# Mutating a nanobody against a nuclear transport factor 2 family protein

The target is a nuclear transport factor 2 family protein from Sphingobacteriaceae.

Target sequence: MSTLNEQQAAEQLLSGYAEVLNAANTALIPSFYTHDGAFMPDGFKTLTKKDLDNAGGKYLKNTGFKIKYAIISVTITPEYTFIDATAQTTAVSVGKKEEANLSSRDFFVLRKEGSDWKIFRYLFNRTQN

Starting nanobody, numbered sequentially along the chain: QVQLVETGGGLVQPGGSLRLSCTASGFTFSKRYMRWVRQAPGKGLEWLSGISGSGGSTTYADSVKGRFTISRDNAKNTLYLQMNSLQPDDTAVYFCAAIDGDDDDIFALIFGRDYWGQGTQVTVSS

Computed backbone of the complex, before any changes:
């Protein structure tokens, strides 16, 4: 019973994260992370929660960026939740007027802060595009 | 419309030098992270060097570090690549590249696609 509720909460966190990105509402991104959380995008330096405080939304808005996650598995423990996922992103390059699509493997480690699951580590690597 | 036009390529002997230029229009050049990439015959694109919009931060691939110098003149909307100690395996078409978005936009840096001009040919042979 509580494990099912925890799985639904973790899934809702991931969908909420996608909604923030899809709305280019990047001011809300840091709120998804633990105080010591980190984002590790493919081919880029690790970004702390503080680094994400300064993220702008201009690129996401100007390209019409959309991301959709597909969850492969959710593993819940008392302290951590692990989400294996894939993602599909779409955007239209403003300079080239050309669609840019990307597939990735995405891995989330969640940890509770208070009663809320938050992102402790999120990394992805690009798959074939 | 964004345009990037590379010039300054040519034929040079091993050990020689060339300076490439890239003139940019259609975007705010001073806010844009810029790069040089090359494509040797029959090979994929190779990243060489990058520079922040202000010019204050530069990076280099190990293969060119110490031989190539990236710079920019924001008043002229021009990017440069000074290439010294050229060797035959530096033969390639050289492109300047920009990404979609300003260089202080983390998501542009993570997800932005490069766009580039038509390139300029550099040939190193005796």
């Amino acid at each position: 019973m509580s494990t099912l509720n925890e799985q639904q909460a973790a899934e809702q966190l991931l969908s909420g994260y996608a909604e923030v990105l899809n709305a280019a509402n990047t001011a809300l991104i840091p709120s998804f992370y633990t105080h010591d959380g980190a984002f590790m995008p493919d081919g880029f330096k690790t970004l702390t929660k503080k680094d994400l405080d300064n993220a702008g939304g201009k690129y996401l808005k100007n390209t019409g960026f959309k991301i959709k996650y597909a969850i492969i598995s959710v593993t819940i423990t008392p302290e951590y939740t692990f989400i294996d996922a894939t993602a599909q992103t779409t955007a239209v390059s403003v300079g080239k007027k050309e669609e840019a699509n990307l597939s990735s493997r995405d891995f989330f480690v969640l940890r509770k802060e208070g009663s809320d699951w938050k992102i402790f580590r999120y990394l992805f690597n690009r798959t074939q595009n | 419309q964004v345009q990037l036009v590379e010039t300054g390529g040519g034929l040079v002997q091993p050990g020689g030098s060339l300076r490439l230029s890239c003139t940019a229009s259609g975007f705010t050049f001073s806010k844009r992270y810029m790069r040089w990439v090359r494509q040797a015959p029959g090979k994929g694109l190779e990243w060489l060097s990058g520079i922040s919009g202000s010019g204050g931060s530069t990076t280099y691939a190990d293969s060119v570090k110490g031989r190539f110098t990236i710079s920019r003149d924001n008043a002229k909307n021009t990017l440069y690549l000074q290439m010294n100690s050229l060797q035959p395996d530096d033969t390639a078409v050289y492109f300047c590249a920009a990404i979609d978005g300003d260089d202080d936009d983390i998501f542009a840096l993570i997800f932005g696609r490069d766009y580039w001009g038509q390139g300029t040919q550099v040939t190193v042979s005796s």

All structures and binding outcomes here are computer predictions, not measurements.

## 1. p.Ile106Tyr/p.Leu109Ile

In the binder's CDR3 loop, Ile106 touches target Leu47 and Ala55, and Leu109 touches target Phe44. In a word, the prediction is better, and this design becomes the template for further mutation.

Tyr106 adds contact with Phe44 and a backbone hydrogen bond to Ala55, while Ile109 stays against Phe44. Fuller coverage of this hydrophobic patch may outweigh a salt bridge lost between binder Asp102 and target Lys58.

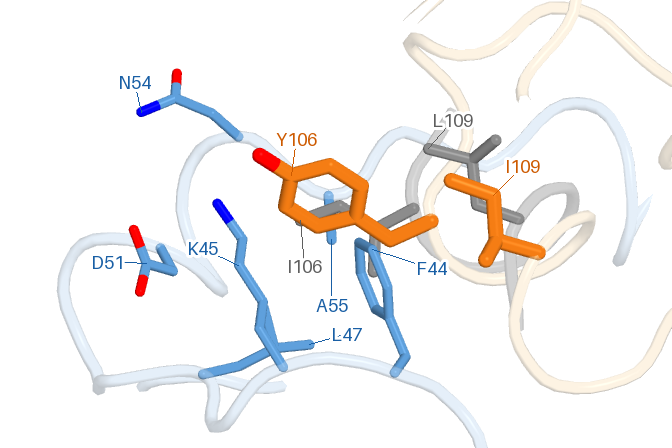
The p.Ile106Tyr/p.Leu109Ile sites, with old side chains gray, new ones orange, and target residues including Phe44, Leu47 and Ala55 blue. Only one of the repeated predictions is pictured each time, with dashes for its possible hydrogen bonds; some don't hold up in repeat predictions, and the text doesn't count them.

## 2. p.Phe111Lys/p.Arg113Asp

CDR3's Phe111 sits among target Tyr59, Phe65, Thr89 and Phe124, and Arg113 pairs with target Glu98. After these mutations, the binder is predicted to hold on more loosely than the template, which stays.

Lys111 gives up packing against Tyr59 and Thr89, while Asp113 pairs with target Lys96. Placing a charge among aromatic rings is the likely cost.

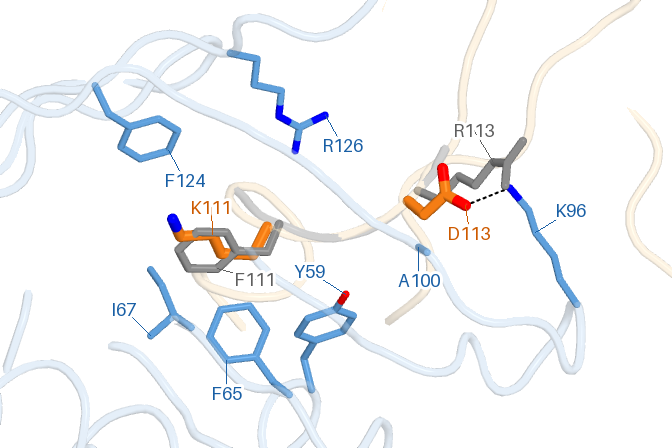
The p.Phe111Lys/p.Arg113Asp sites with target Tyr59, Phe65, Lys96 and Phe124.

## 3. p.Tyr33Ala/p.Ile110Leu

Tyr33 in CDR1 touches target Phe44. Ile110 in CDR3 meets target Pro41, Phe44 and Phe124, and its backbone hydrogen-bonds to Arg126. Predicted binding: sharply down, and the template stands.

The model finds no reliable placement for the binder. Losing a ring or shifting a side-chain branch could each spoil the fit around Phe44.

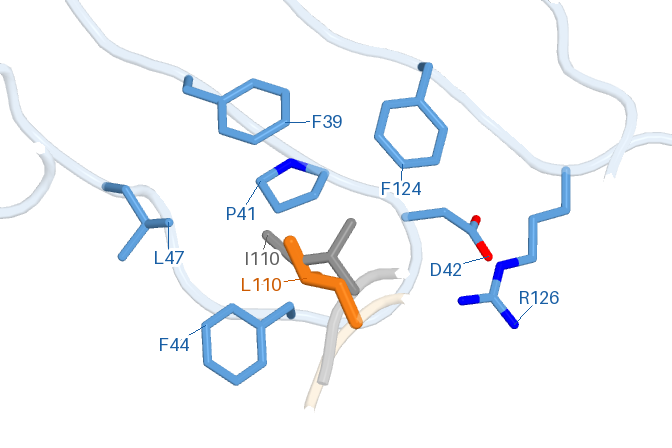
The p.Ile110Leu site with target Pro41, Phe44 and Phe124.

## 4. p.Asp105Asn/p.Tyr106Leu/p.Ile109Trp

CDR3's Asp105 hydrogen-bonds to the target backbone at Lys58 and Tyr59, while Tyr106 and Ile109 share target Phe44. Summed up, the prediction is far worse, so none is kept.

There is no trustworthy complex to inspect. Neutral asparagine may accept those bonds less well, or the reshaped hydrophobic pair may fit poorly.

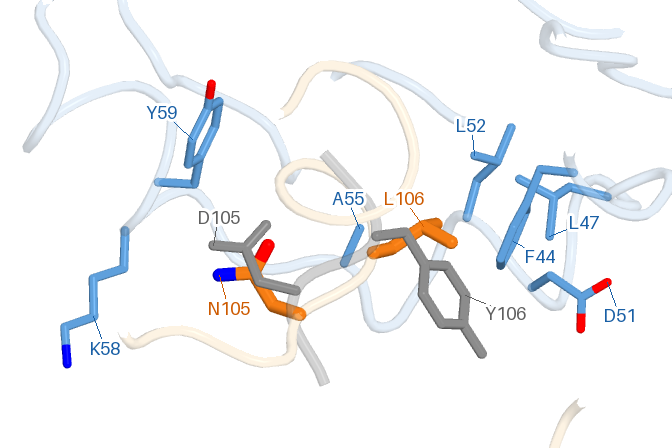
The p.Asp105Asn/p.Tyr106Leu sites with target Phe44, Ala55, Lys58 and Tyr59.

## 5. p.Asp105Tyr/p.Tyr115Glu

Binder Asp105 bonds to the target backbone, and Tyr115, late in CDR3, rests on target Lys96. The mutant's computed hold is much looser, and it is dropped.

Tyr105 touches target Asn54 and Gly56 but lacks aspartate's hydrogen bonds, and Glu115 only grazes Lys96. Both losses plausibly contribute; an opposite charge does not guarantee a salt bridge.

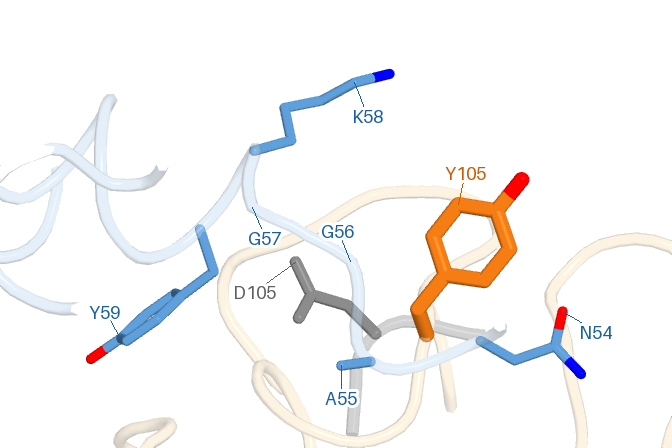
The p.Asp105Tyr site with target Asn54, Gly56, Lys58 and Tyr59.

## 6. p.Ala108Leu/p.Arg113Asp

In CDR3, Ala108 touches target Tyr59, while Arg113 engages target Glu98 and the backbone of Glu99. Modelled binding: up, making this the template.

Leu108 remains on Tyr59. Asp113 forms a salt bridge with target Lys96, despite lying near the like-charged Glu98, and binder Tyr106 and Asp114 gain hydrogen bonds to target Lys45 and Lys96, respectively. Leucine may cover the ring better than alanine, but neither mutation is tested alone.

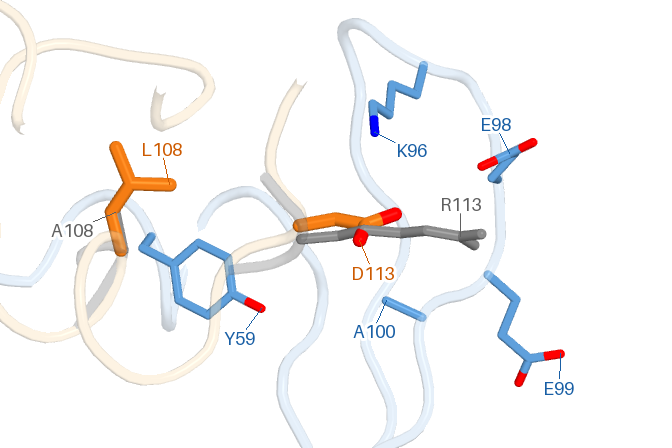
The p.Ala108Leu/p.Arg113Asp sites with target Tyr59, Lys96 and Glu98.

## 7. p.Ile109Leu/p.Phe111Tyr

Binder Ile109 lies against target Phe44, and Phe111 occupies the target's aromatic cluster around Phe65. The one-word prediction is worse, leaving the template unchanged.

Both replacements keep the same partners, so the contacts do not explain the decline.

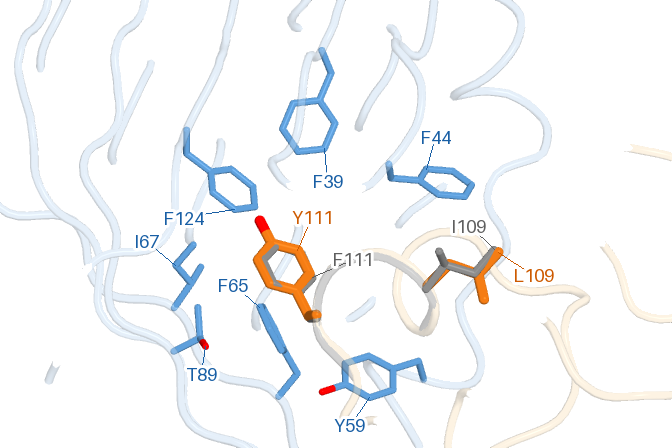
The p.Ile109Leu/p.Phe111Tyr sites with target Phe44, Tyr59, Phe65 and Phe124.

## 8. p.Tyr106Leu/p.Gly112Phe/p.Tyr115Gln

Within CDR3, Tyr106 spans target Phe44, Lys45, Leu47 and Ala55, Gly112 brushes target Tyr59, and Tyr115 meets target Lys96. With these mutations, the binder is expected to grip far more weakly than the template, which remains.

No dependable binding arrangement emerges. Removing the tyrosine rings may cost packing, and phenylalanine may crowd a position suited to glycine.

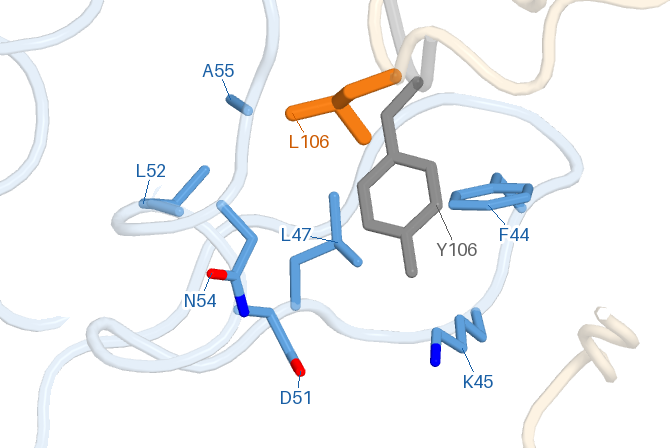
The p.Tyr106Leu site with target Phe44, Lys45, Leu47 and Ala55.

## 9. p.Arg35Gly/p.Tyr115Phe

CDR1's Arg35 hydrogen-bonds to the backbone of target Gly43, and binder Tyr115 leans on target Lys96. Computed binding: steeply down, so neither mutation stays.

The model cannot place this variant with confidence. Since phenylalanine preserves the ring, losing arginine's side chain is the likelier cause.

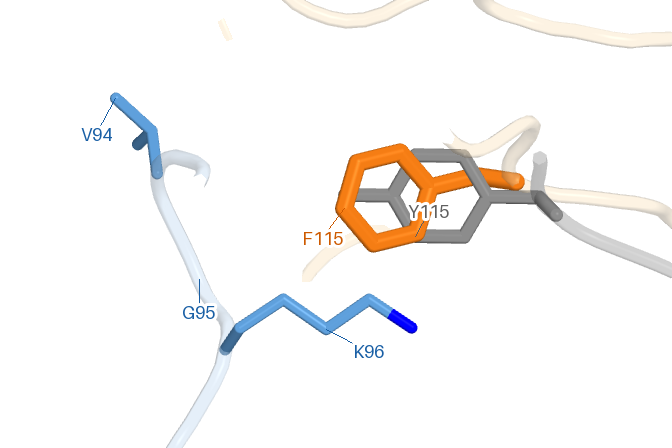
The p.Tyr115Phe site with target Val94, Gly95 and Lys96.

## 10. p.Tyr106Ile/p.Phe107Trp/p.Phe111Tyr

Binder Tyr106 hydrogen-bonds to target Lys45, and Phe111 sits in the aromatic cluster. Phe107, also in CDR3, occupies a target pocket lined by Thr26, Ile29, Ala55, Gly56, Tyr59 and Leu60. In a word, the prediction is neutral, and the template is retained.

Trp107 newly reaches target Leu21, Phe39 and Leu52 and hydrogen-bonds to the Gly56 backbone. Ile106 loses Lys45, while Tyr111 keeps its predecessor's contacts. Gains and losses may cancel.

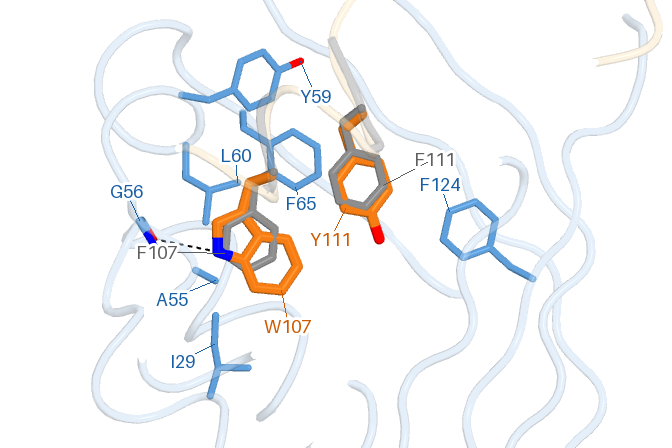
The p.Phe107Trp/p.Phe111Tyr sites with target Ile29, Gly56, Tyr59 and Phe65.

## 11. p.Ile99Pro/p.Phe107Trp/p.Phe111Tyr

Ile99, early in CDR3, has no lasting target contact; binder Phe107 and Phe111 occupy the pocket and cluster. The mutant is predicted to hold on more tightly than the template, and replaces it.

Trp107 again reaches further and bonds to target Gly56, this time with Tyr106 intact. Tyr111 keeps the same partners, and binder Asp113 loses its salt bridge. Pro99 makes no steady contact but may stiffen the loop. The difference from round 10 could reflect proline, the retained tyrosine, or both.

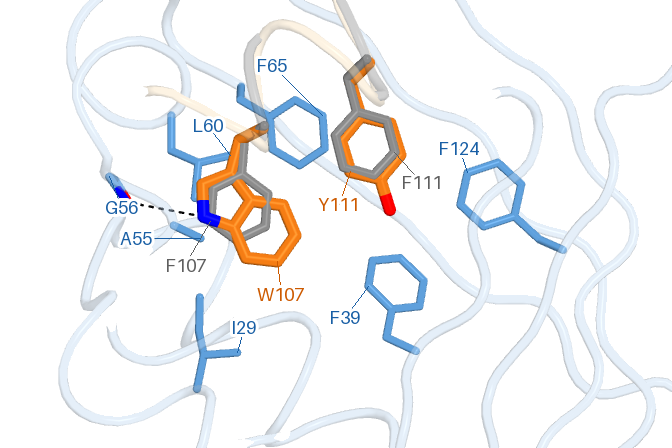
The p.Phe107Trp/p.Phe111Tyr sites with target Phe39, Gly56, Leu60 and Phe124.

## 12. p.Asp104Glu/p.Tyr106Trp/p.Asp114Pro

In CDR3, Asp104 skims target Asn54 through Gly56, Tyr106 bonds to target Lys45, and Asp114's backbone bonds to target Lys96. Expected binding: down, and the template stands.

Glu104 has no stable contact, and Pro114 preserves the backbone bond. Trp106 reaches target Asp51 but loses the Lys45 hydrogen bond, suggesting that extra ring area may not replace tyrosine's hydroxyl.

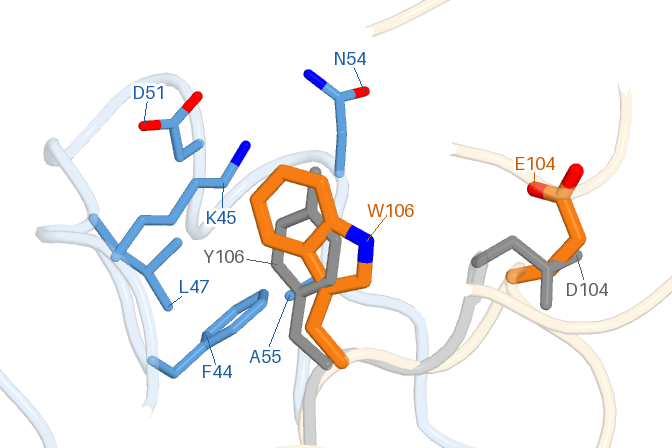
The p.Asp104Glu/p.Tyr106Trp sites with target Lys45, Asp51 and Ala55.

## 13. p.Ser57Thr/p.Asp104Asn/p.Asp113Phe

Ser57 in CDR2 grazes target Lys45, binder Asp104 is similarly peripheral, and Asp113 touches target Ala100. The computed verdict is worse, so none carries forward.

Thr57 and Asn104 remain marginal. Phe113 lies against target Glu98, while binder Asp114 and Tyr115 lose target Lys96. That disruption may outweigh a new salt bridge from binder Asp100 to the same lysine.

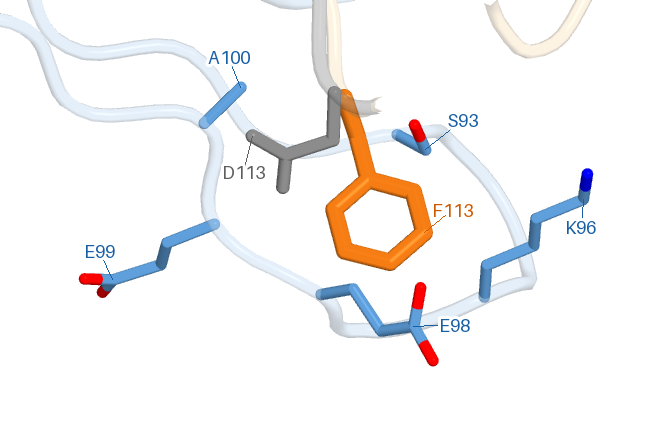
The p.Asp113Phe site with target Lys96, Glu98 and Ala100.

## 14. p.Ser57Asp/p.Tyr106Ile

Binder Ser57 scarcely reaches target Lys45, which Tyr106 both touches and hydrogen-bonds. After this pair, the modelled hold is looser, and the template is kept.

Asp57 gains a salt bridge to Lys45, but Ile106 loses that residue, as in round 10. The exposed ion pair apparently cannot compensate for the tyrosine.

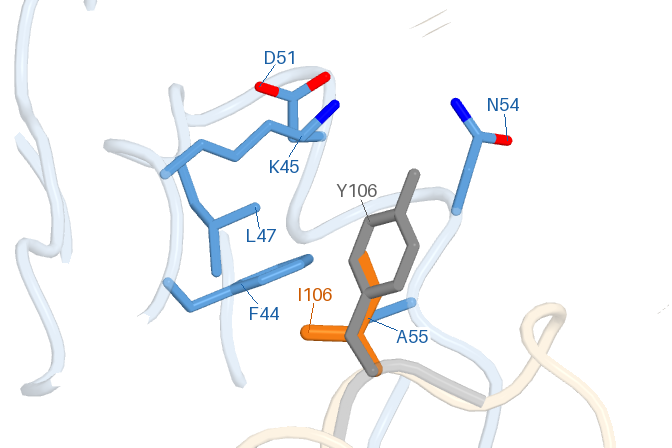
The p.Tyr106Ile site with target Phe44, Lys45 and Leu47.

## 15. p.Ser57Asp/p.Asp105Glu/p.Ile110Glu

Binder Ser57 lies near target Lys45, Asp105 bonds to the target backbone, and Ile110 nestles against target Pro41, Phe44 and Phe124. Predicted binding: far down, and the mutations are discarded.

No credible complex results. Glu110 would probably bury a charge among hydrophobic groups, and Glu105 may be too long for aspartate's bonding geometry.

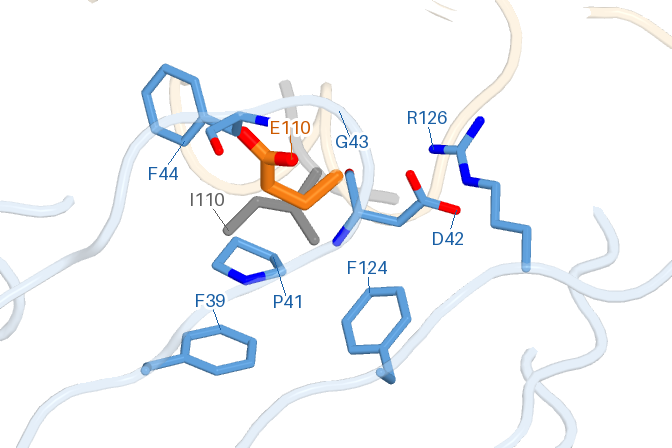
The p.Ile110Glu site, with the variant laid onto the template's pose, beside target Pro41, Phe44 and Phe124.

## The resulting design and what the target favors

The best design comes from round 11, with a confidently modelled interface and far better predicted binding than the start. It carries p.Ile99Pro/p.Ile106Tyr/p.Phe107Trp/p.Ala108Leu/p.Leu109Ile/p.Phe111Tyr/p.Arg113Asp.

Final sequence: QVQLVETGGGLVQPGGSLRLSCTASGFTFSKRYMRWVRQAPGKGLEWLSGISGSGGSTTYADSVKGRFTISRDNAKNTLYLQMNSLQPDDTAVYFCAAPDGDDDDYWLIIYGDDYWGQGTQVTVSS

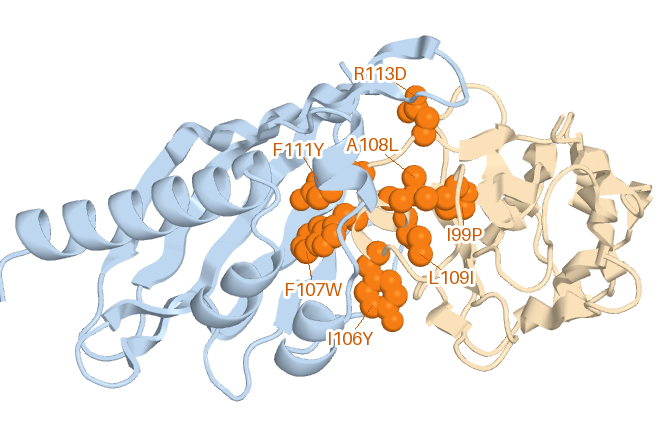
The whole final complex, with the target pale blue, the binder pale orange, and side chains that differ from the start as orange spheres.

Every round combines mutations, so preferences at single positions are inferences. The predictions favor an interface carried by binder positions 105 to 111. Short, charged Asp105 bonds to the target backbone, Tyr106 offers a ring to target Phe44 and a hydrogen bond to Lys45, and Trp107 fills the hydrophobic pocket. Aliphatic Leu108, Ile109 and Ile110 cover target Tyr59 and Phe44, while position 111 suits an aromatic ring, with no clear preference between phenylalanine and tyrosine.

Around this core, the predictions favor keeping binder Tyr33 and Arg35 beside target Phe44 and Gly43, and Tyr115 against target Lys96. They disfavor designs that put charge at binder positions 110 or 111, replace Asp105, or give up Tyr106's hydrogen bond for extra bulk or a peripheral salt bridge.